Researcher: The target is a DNA-binding MarR family transcriptional regulator from Thermoactinomycetaceae: MSERQQLIDELEQAFRQVFRQWKKEIHDVMGKGVNRGQFVILRHLYTHGPQRASALSTEFDVSNSHITQLSDQLVKKEWIERRRSQEDKRVVEMMITATGIEAVEAIEKKRLEYFRHKFDSFTTEEINALLHLIRKADGDPQTERGKTRGTS

The starting design is a 92-residue minibinder: MSRSSDFSSLAALFALFAKLRMRIADARGIRLSDATREFFEALYDFFTGRGTYRRLRRARRRVKRELRRSGRSSRSDRVAEMLEDMYDMFKL

The two are predicted to dock like this:
């Protein structure tokens, strides 16, 4: 195995290890009492406003009974409420409450603060270097684009 | 206002990390299953605001079935597992 290949293998292992650790730590930061399925529904309502239960079932590709189960838990927390649509009273709409909005915003703030703190030990120069390398991997054609193979 | 902006910046960073992981797999000569490649595409599109959660969830379910069926820790399985870790950090 070449030295280059060995370094690529080490990079893969490091990448995997870092993300596993960040996943565990974010879970701890998110706090107790919030089911991830509940949060996904809550954030969707926060972003898109009131939604029918059938729309949520379709969007998340889960049964109506599963949506009902998660929604019941959110209603119990008073983070969402149910109402019948004024346009069609056979349809139940779910909407986020003011308390639900505060909960989403608090959770997202903690997540953002967590990621900011992960970079506290990095200088601005180091962050710029990392961004450069990541963008290079993304195929940003900034510098070497015209000399490599041409456009085909 | 600021909520949308903050999420977009973090999601864009993780879209780039996912792409970096795929480039590492290519550099190692790892042949990715169709399910794994579709999961990456769905994840990338979702993080960059061009995809739906429904597509992403379906792609993830397909990958999970493949991982259970293989019963092996293949090199392609390791790529899929990391993409799942990224999914879990942001959503279930």
């Amino acid at each position: 195995m070449s030295e280059r290949q060995q370094l690529i293998d080490e990079l893969e292992q490091a990448f995997r290890q870092v993300f596993r650790q960040w996943k565990k730590e974010i879970h701890d930061v998110m706090g107790k009492g919030v089911n991830r399925g509940q949060f996904v529904i809550l954030r969707h309502l926060y972003t898109h406003g009131p939604q029918r239960a059938s729309a949520l079932s379709t969007e998340f590709d889960v049964s109506n009974s599963h949506i009902t189960q998660l929604s019941d838990q959110l209603v119990k927390k008073e983070w969402i409420e149910r109402r019948r649509s004024q346009e069609d009273k056979r349809v139940v709409e779910m909407m986020i409450t003011a308390t639900g909005i505060e909960a989403v915003e608090a959770i997202e703030k903690k997540r953002l603060e967590y990621f900011r703190h992960k970079f506290d030990s990095f200088t601005t120069e180091e962050i710029n270097a990392l961004l450069h390398l990541i963008r290079k991997a993304d195929g940003d054609p900034q510098t070497e684009r015209g000399k490599t193979r041409g456009t085909s | 206002m600021s909520r949308s902006s903050d999420f977009s910046s973090l999601a864009a960073l993780f879209a780039l990390f996912a792409k970096l992981r795929m480039r590492i797999a290519d550099a190692r000569g790892i042949r990715l299953s169709d399910a794994t490649r579709e999961f990456f595409e769905a994840l990338y599109d979702f993080f960059t605001g061009r995809g739906t959660y429904r597509r992403l969830r379906r792609a993830r379910r397909r990958v999970k079935r493949e991982l259970r069926r293989s019963g092996r820790s293949s090199r392609s399985d390791r790529v899929a597992e990391m993409l799942e870790d990224m999914y879990d950090m942001f959503k279930l």

What is the site like?

Modeller: It is mostly helical, with target aromatics F15, F19, W22 and F115 among charged residues such as E12, K23, R111 and D138. Every structure and outcome here is a computer prediction, not a measurement. Edits are to the binder, and the partners they touch belong to the target. The template is the best design so far.

Researcher: What does L20I + I24T + A27L + Y53K do? L20 touches target F15 and A137, I24 touches L11 and F15, A27 grazes Q5 and I8, and Y53 meets V40, E59 and F60.

Modeller: It is predicted to be damaging. No reliable pose emerges, so the new contacts are unknown. Disturbing several hydrophobic contacts together may be the cause.

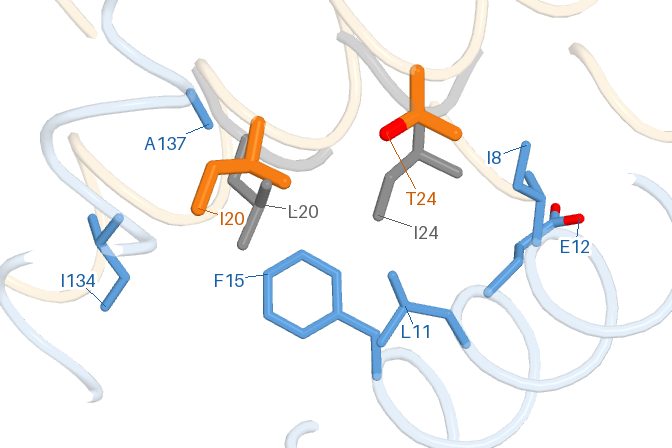
L20I and I24T, overlaid on the earlier pose near target L11, F15 and A137, with old side chains gray, new ones orange and target residues blue. The close-ups each come from a single predicted structure, whose polar contacts are dashed; some don't hold up in repeat predictions, and the text doesn't count them.

Researcher: And F7R + L13M + M89V + K91M? M89 rests on target F19, W22, K23 and I26. The others only brush the target: F7 at R43 and E108, L13 at I134, K91 at V40 and R43.

Modeller: This design is expected to be a stronger binder and becomes the template. M13 reaches target F115 and F119, and V89 meets W22, K23 and F115. R7 lies against the like-charged R43, while M91 stays marginal. Better aromatic coverage may help, though no edit is isolated.

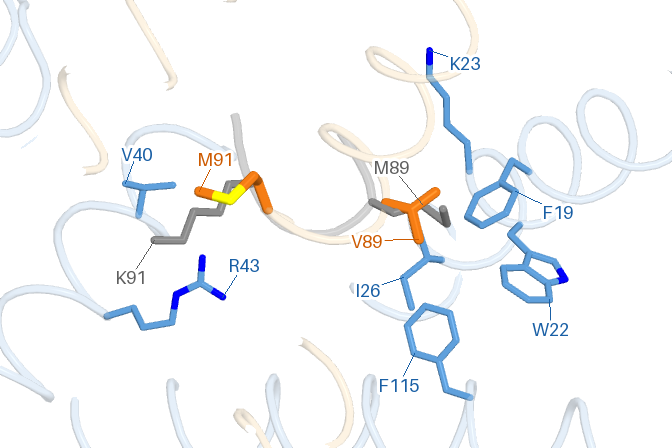
M89V and K91M near target W22, K23, R43 and F115.

Researcher: What about L16H + T48K? L16 lies against target I134 and D138, and T48 has no lasting contact.

Modeller: The pair is predicted to be advantageous and is carried forward. H16 keeps those partners, adds R135 and hydrogen-bonds to D138. K48 has no stable partner here. Replacing leucine beside an acid may help, but either edit could be responsible.

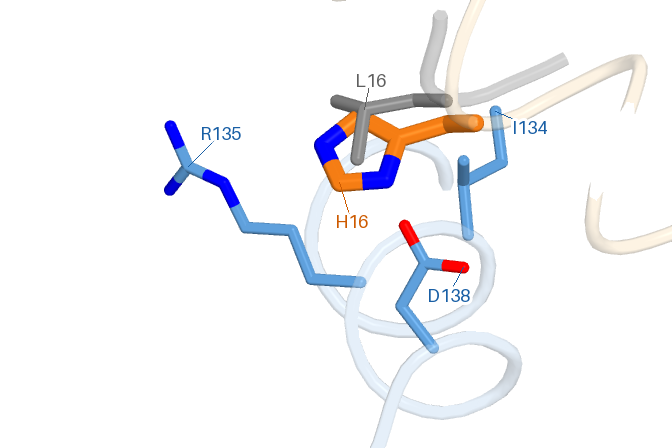
L16H beside target I134, R135 and D138.

Researcher: Then F14A + H16I + R57N? F14 touches target F19 and F115, H16 has those contacts around D138, and R57 hydrogen-bonds to the F60 backbone.

Modeller: These are predicted to be tolerated, with no gain, so the template stays. A14 loses contact, I16 keeps only I134, and N57 preserves the backbone bond. A new salt bridge from binder K48 to target D138 may offset the losses.

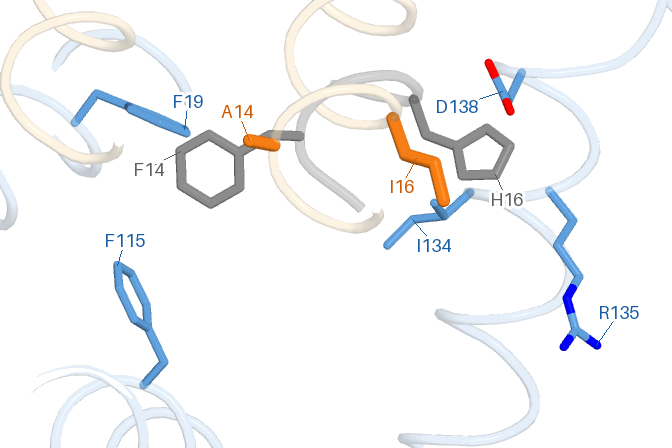
H16I and F14A near target F19, F115, I134 and D138.

Researcher: How does D88E fare? D88 forms salt bridges with target K23 and R36.

Modeller: Predicted affinity is essentially unchanged, and D88 stays. The longer acid bridges to R36 and still touches K23, so retaining the charge probably suffices.

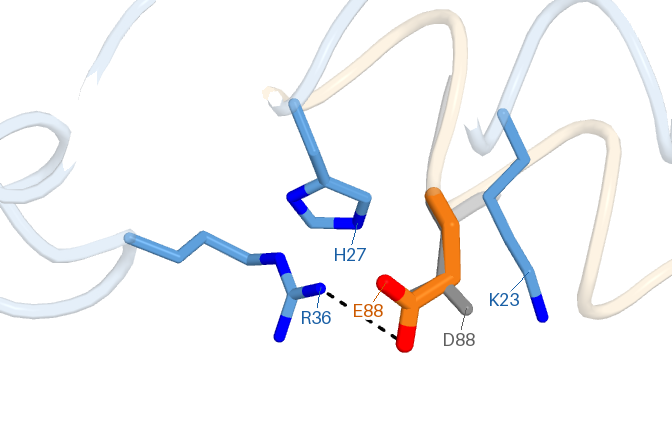
D88E near target K23 and R36.

Researcher: And F14I + F90M? F14 sits on target F19 and F115, and the F90 backbone hydrogen-bonds to R111.

Modeller: That is expected to reduce affinity and is dropped. I14 keeps only F19, while M90 retains the backbone bond. Since alanine at 14 is tolerated in another combination, losing F115 is an incomplete explanation, and the edit at 90 may contribute.

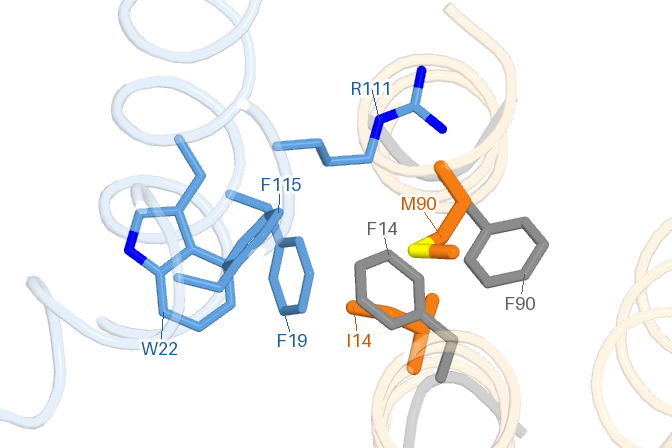
F14I and F90M near target F19, R111 and F115.

Researcher: What happens with R23W + V89M? Binder R23 touches target A137 and hydrogen-bonds to its backbone. V89 meets W22, K23 and F115.

Modeller: Both together are predicted to be tolerated, leaving the template as it is. W23 touches A137 without the hydrogen bond, and M89 trades F115 for F19 and I26. Either aliphatic side chain seems to fit at 89.

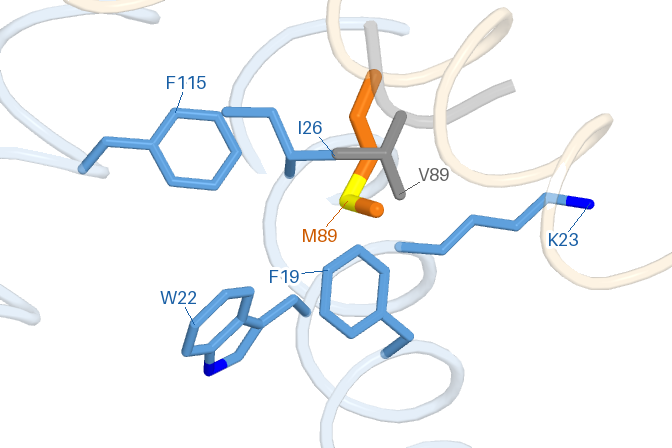
V89M among target F19, W22, K23, I26 and F115.

Researcher: Consider Y44R + R57P. Y44 grazes target D138, and R57 bonds to the F60 backbone.

Modeller: A weaker binder is expected, so neither is kept. R44 finds no regular partner, and P57 touches F60 without the bond. Proline cannot donate a hydrogen bond and may distort binder helix 3, whereas asparagine preserves that link.

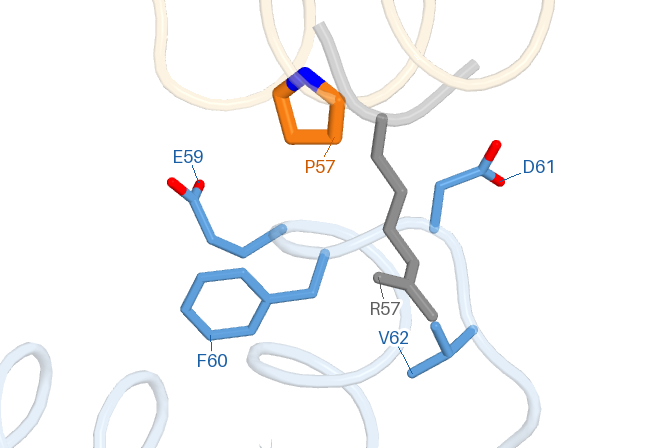
R57P near target E59, F60 and D61.

Researcher: What of R21T? R21 lies on target E12 and F15, with a salt bridge to E12.

Modeller: The edit is expected to enhance affinity and enters the template. T21 merely brushes F15, and the bridge is gone, so the contacts don't explain the gain. Perhaps a shorter side chain eases crowding where binder R28 also engages E12.

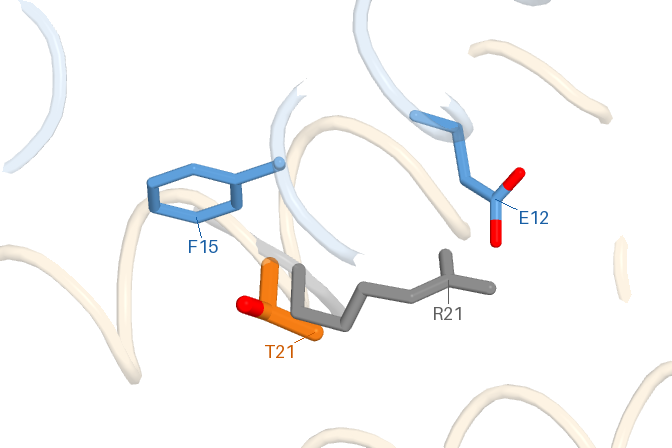
R21T beside target E12 and F15.

Researcher: And H16Y + M82D + M86A? H16 touches target I134 and bonds to D138, M82 covers F15 and R16, and M86 covers F15 and F19.

Modeller: This is predicted to be severely damaging and is discarded. Y16 keeps both partners but loses the hydrogen bond. D82 bridges to target R16 but approaches the like-charged E12, and A86 retains only F19. Stripping both methionines from F15, with an acid in place of one, is a plausible cause.

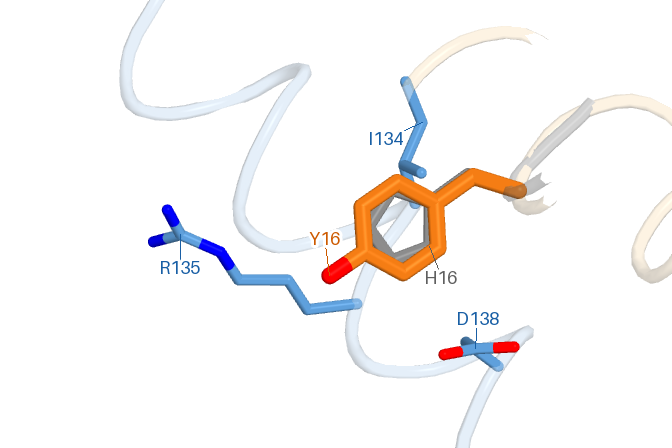
H16Y near target I134, R135 and D138.

Researcher: How about F17Y? F17 nestles against target F15, F19 and W22.

Modeller: It is expected to reduce affinity, so phenylalanine stays. Y17 touches the same rings. Its hydroxyl probably pays a price for leaving water and entering a nonpolar site without a hydrogen-bond partner.

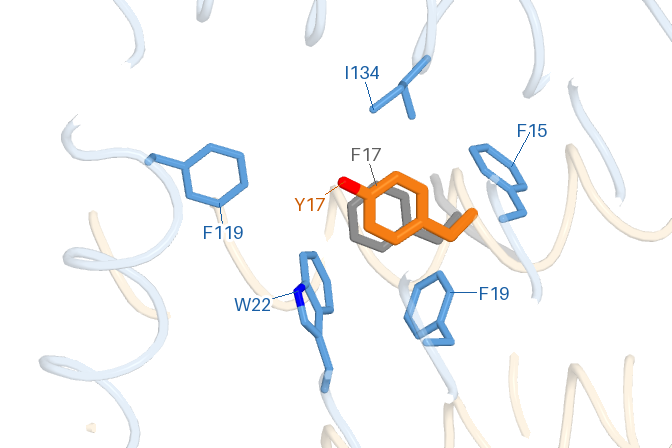
F17Y among target F15, F19 and W22.

Researcher: Then R7N + D85S + L92R? R7 is close to target R43 and R111, D85 forms a salt bridge with K23, and L92 touches M30.

Modeller: The combination is predicted to be damaging and is set aside. N7 skims R43 and E108, and S85 hardly reaches K23. R92 leaves M30 to touch R36 and hydrogen-bond with H27. The lost salt bridge and hydrophobic contact could each matter.

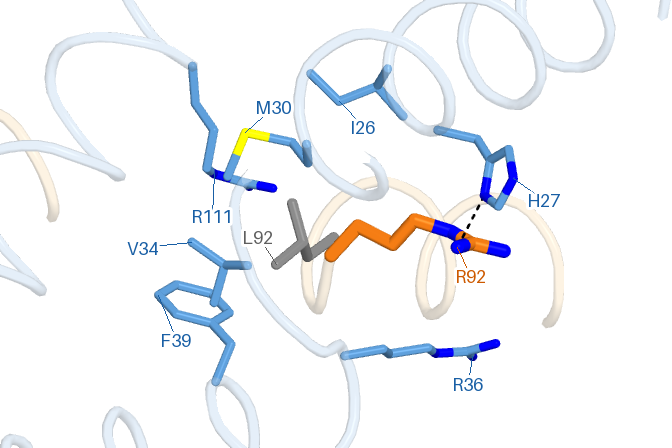
L92R near target H27, M30 and R36.

Researcher: What follows from D6T + R28F? D6 touches target L112, while R28 lies on I8 and forms salt bridges with D9 and E12.

Modeller: A much weaker binder is expected, and the template stands. T6 still touches L112. F28 lies against I8, D9 and E12 but cannot pair with the acids. That seems the likelier cause, although D6T may contribute.

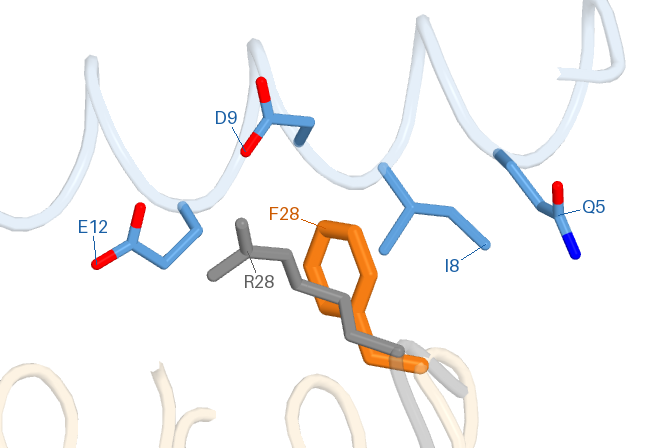
R28F beside target I8, D9 and E12.

Researcher: And R3A + H16W? R3 hydrogen-bonds to target Y46 and bridges to E105. H16 touches I134 and bonds to D138.

Modeller: They are predicted to be tolerated, without improving on the template. A3 loses its contacts and W16 keeps only I134, suggesting that those polar links are dispensable.

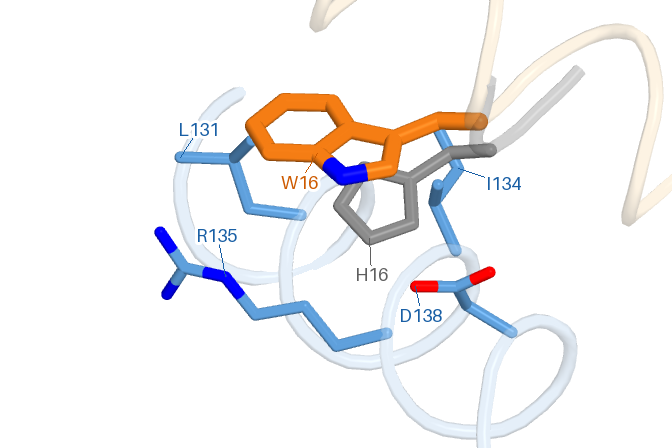
H16W near target I134 and D138.

Researcher: What does V89F do? V89 sits against target W22, K23 and F115.

Modeller: This edit is predicted to be damaging, so valine remains. F89 keeps those partners and adds I26, R111 and Y114. The rigid ring may crowd a space that accommodates valine or flexible methionine, so touching more need not mean fitting better.

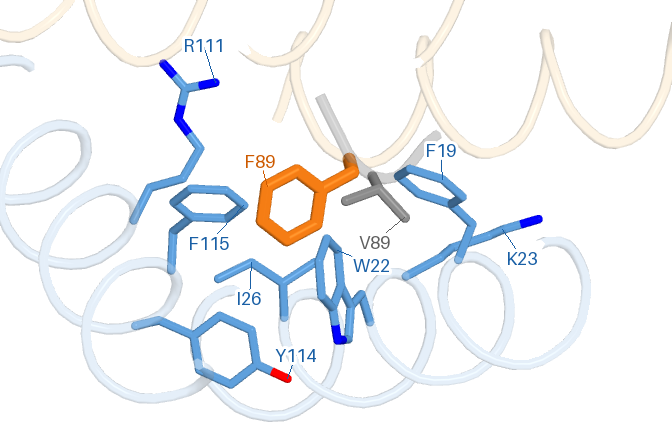
V89F among target W22, I26, R111, Y114 and F115.

Researcher: How does R3N + R7D + H16A fare? R3 engages target Y46 and E105, R7 is near R43 and R111, and H16 engages I134 and D138.

Modeller: It is expected to enhance affinity and becomes the template. N3 grazes L112, and A16 touches I134 and D138 without a hydrogen bond. D7 forms a salt bridge with R111, despite nearby E108, and binder K48 bridges to D138. Turning repulsion into attraction at 7 is a plausible reason, though it is not isolated.

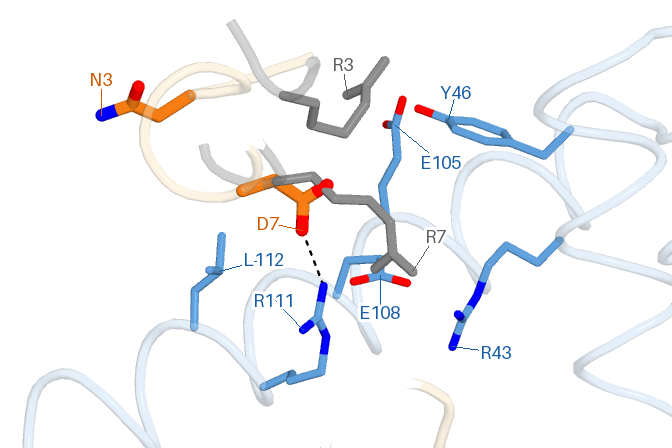
R7D and R3N near target Y46, E105, E108 and R111.

Researcher: And K19S? Binder K19 rests against target D138.

Modeller: No clear change in affinity is predicted, and lysine is retained. S19 hydrogen-bonds to D138 and the G139 backbone. Such bonds may simply replace ones made with water.

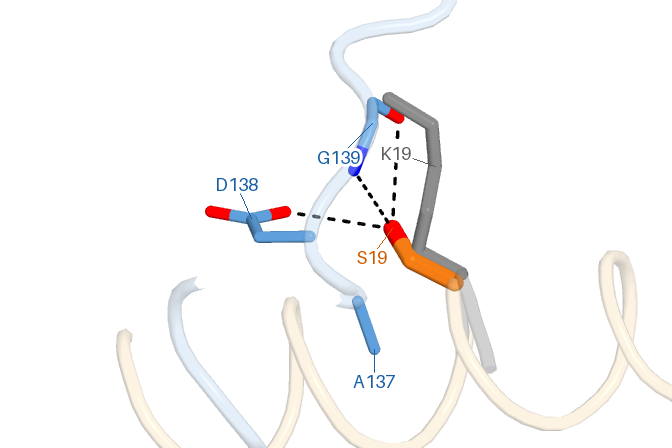
K19S beside target D138 and G139.

Researcher: What about D7R + M86A + L92M? D7 bridges to target R111, and M86 covers F15 and F19. L92 touches I26, M30, F39 and R111, with a backbone bond to R36.

Modeller: This design is expected to be a weaker binder and is not adopted. R7 loses the salt bridge, A86 loses F15, and M92 touches only M30 and R36. Any of these losses could contribute.

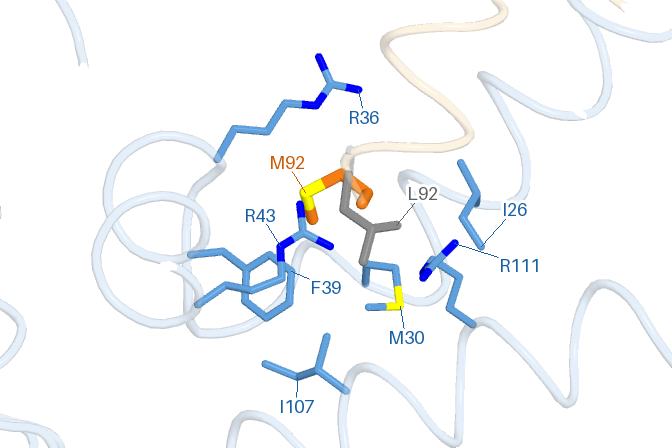
L92M near target I26, M30, R36, F39 and R111.

Researcher: Which design is best overall?

Modeller: The template carrying R3N + F7D + L13M + L16A + R21T + T48K + M89V + K91M relative to the start. It is expected to be a much stronger binder, and its interface is predicted with confidence: MSNSSDDSSLAAMFAAFAKLTMRIADARGIRLSDATREFFEALYDFFKGRGTYRRLRRARRRVKRELRRSGRSSRSDRVAEMLEDMYDVFML

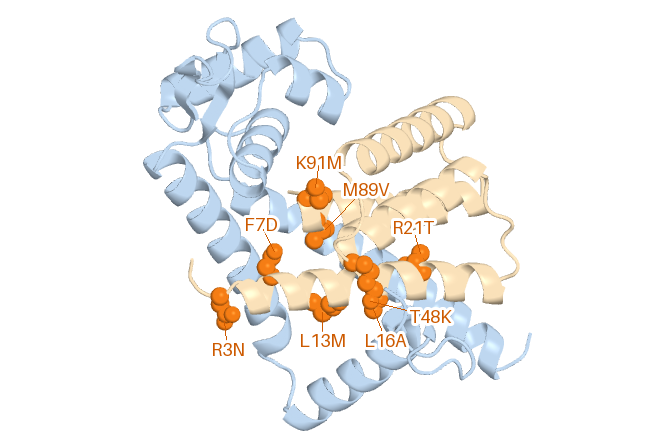
The final complex, with the target pale blue, the binder pale orange and side chains that differ from the start as orange spheres.

Researcher: So what does this target want from a binder?

Modeller: The predictions favor nonpolar cover for its aromatics. Binder F17, L20, M82 and M86 surround target F15, with F17 and M86 also reaching F19. Binder L10, M13, F14 and V89 cover the area around F115 and F119, and L92 meets I26, M30 and F39. Position 17 prefers phenylalanine to tyrosine, and 89 suits valine or methionine.

Around that core, they favor complementary charges: binder R28 against target D9 and E12, D7 against R111, D85 and D88 against K23, and K48 against D138. Most of this evidence comes from combined edits. Binder positions 3, 16 and 19 appear permissive, and 21 does better with threonine than arginine.

They argue against a hydroxyl on the ring at 17, phenylalanine at 89 and, less directly, proline at 57, removing the charge at 28, or shrinking the methionines at 82 and 86.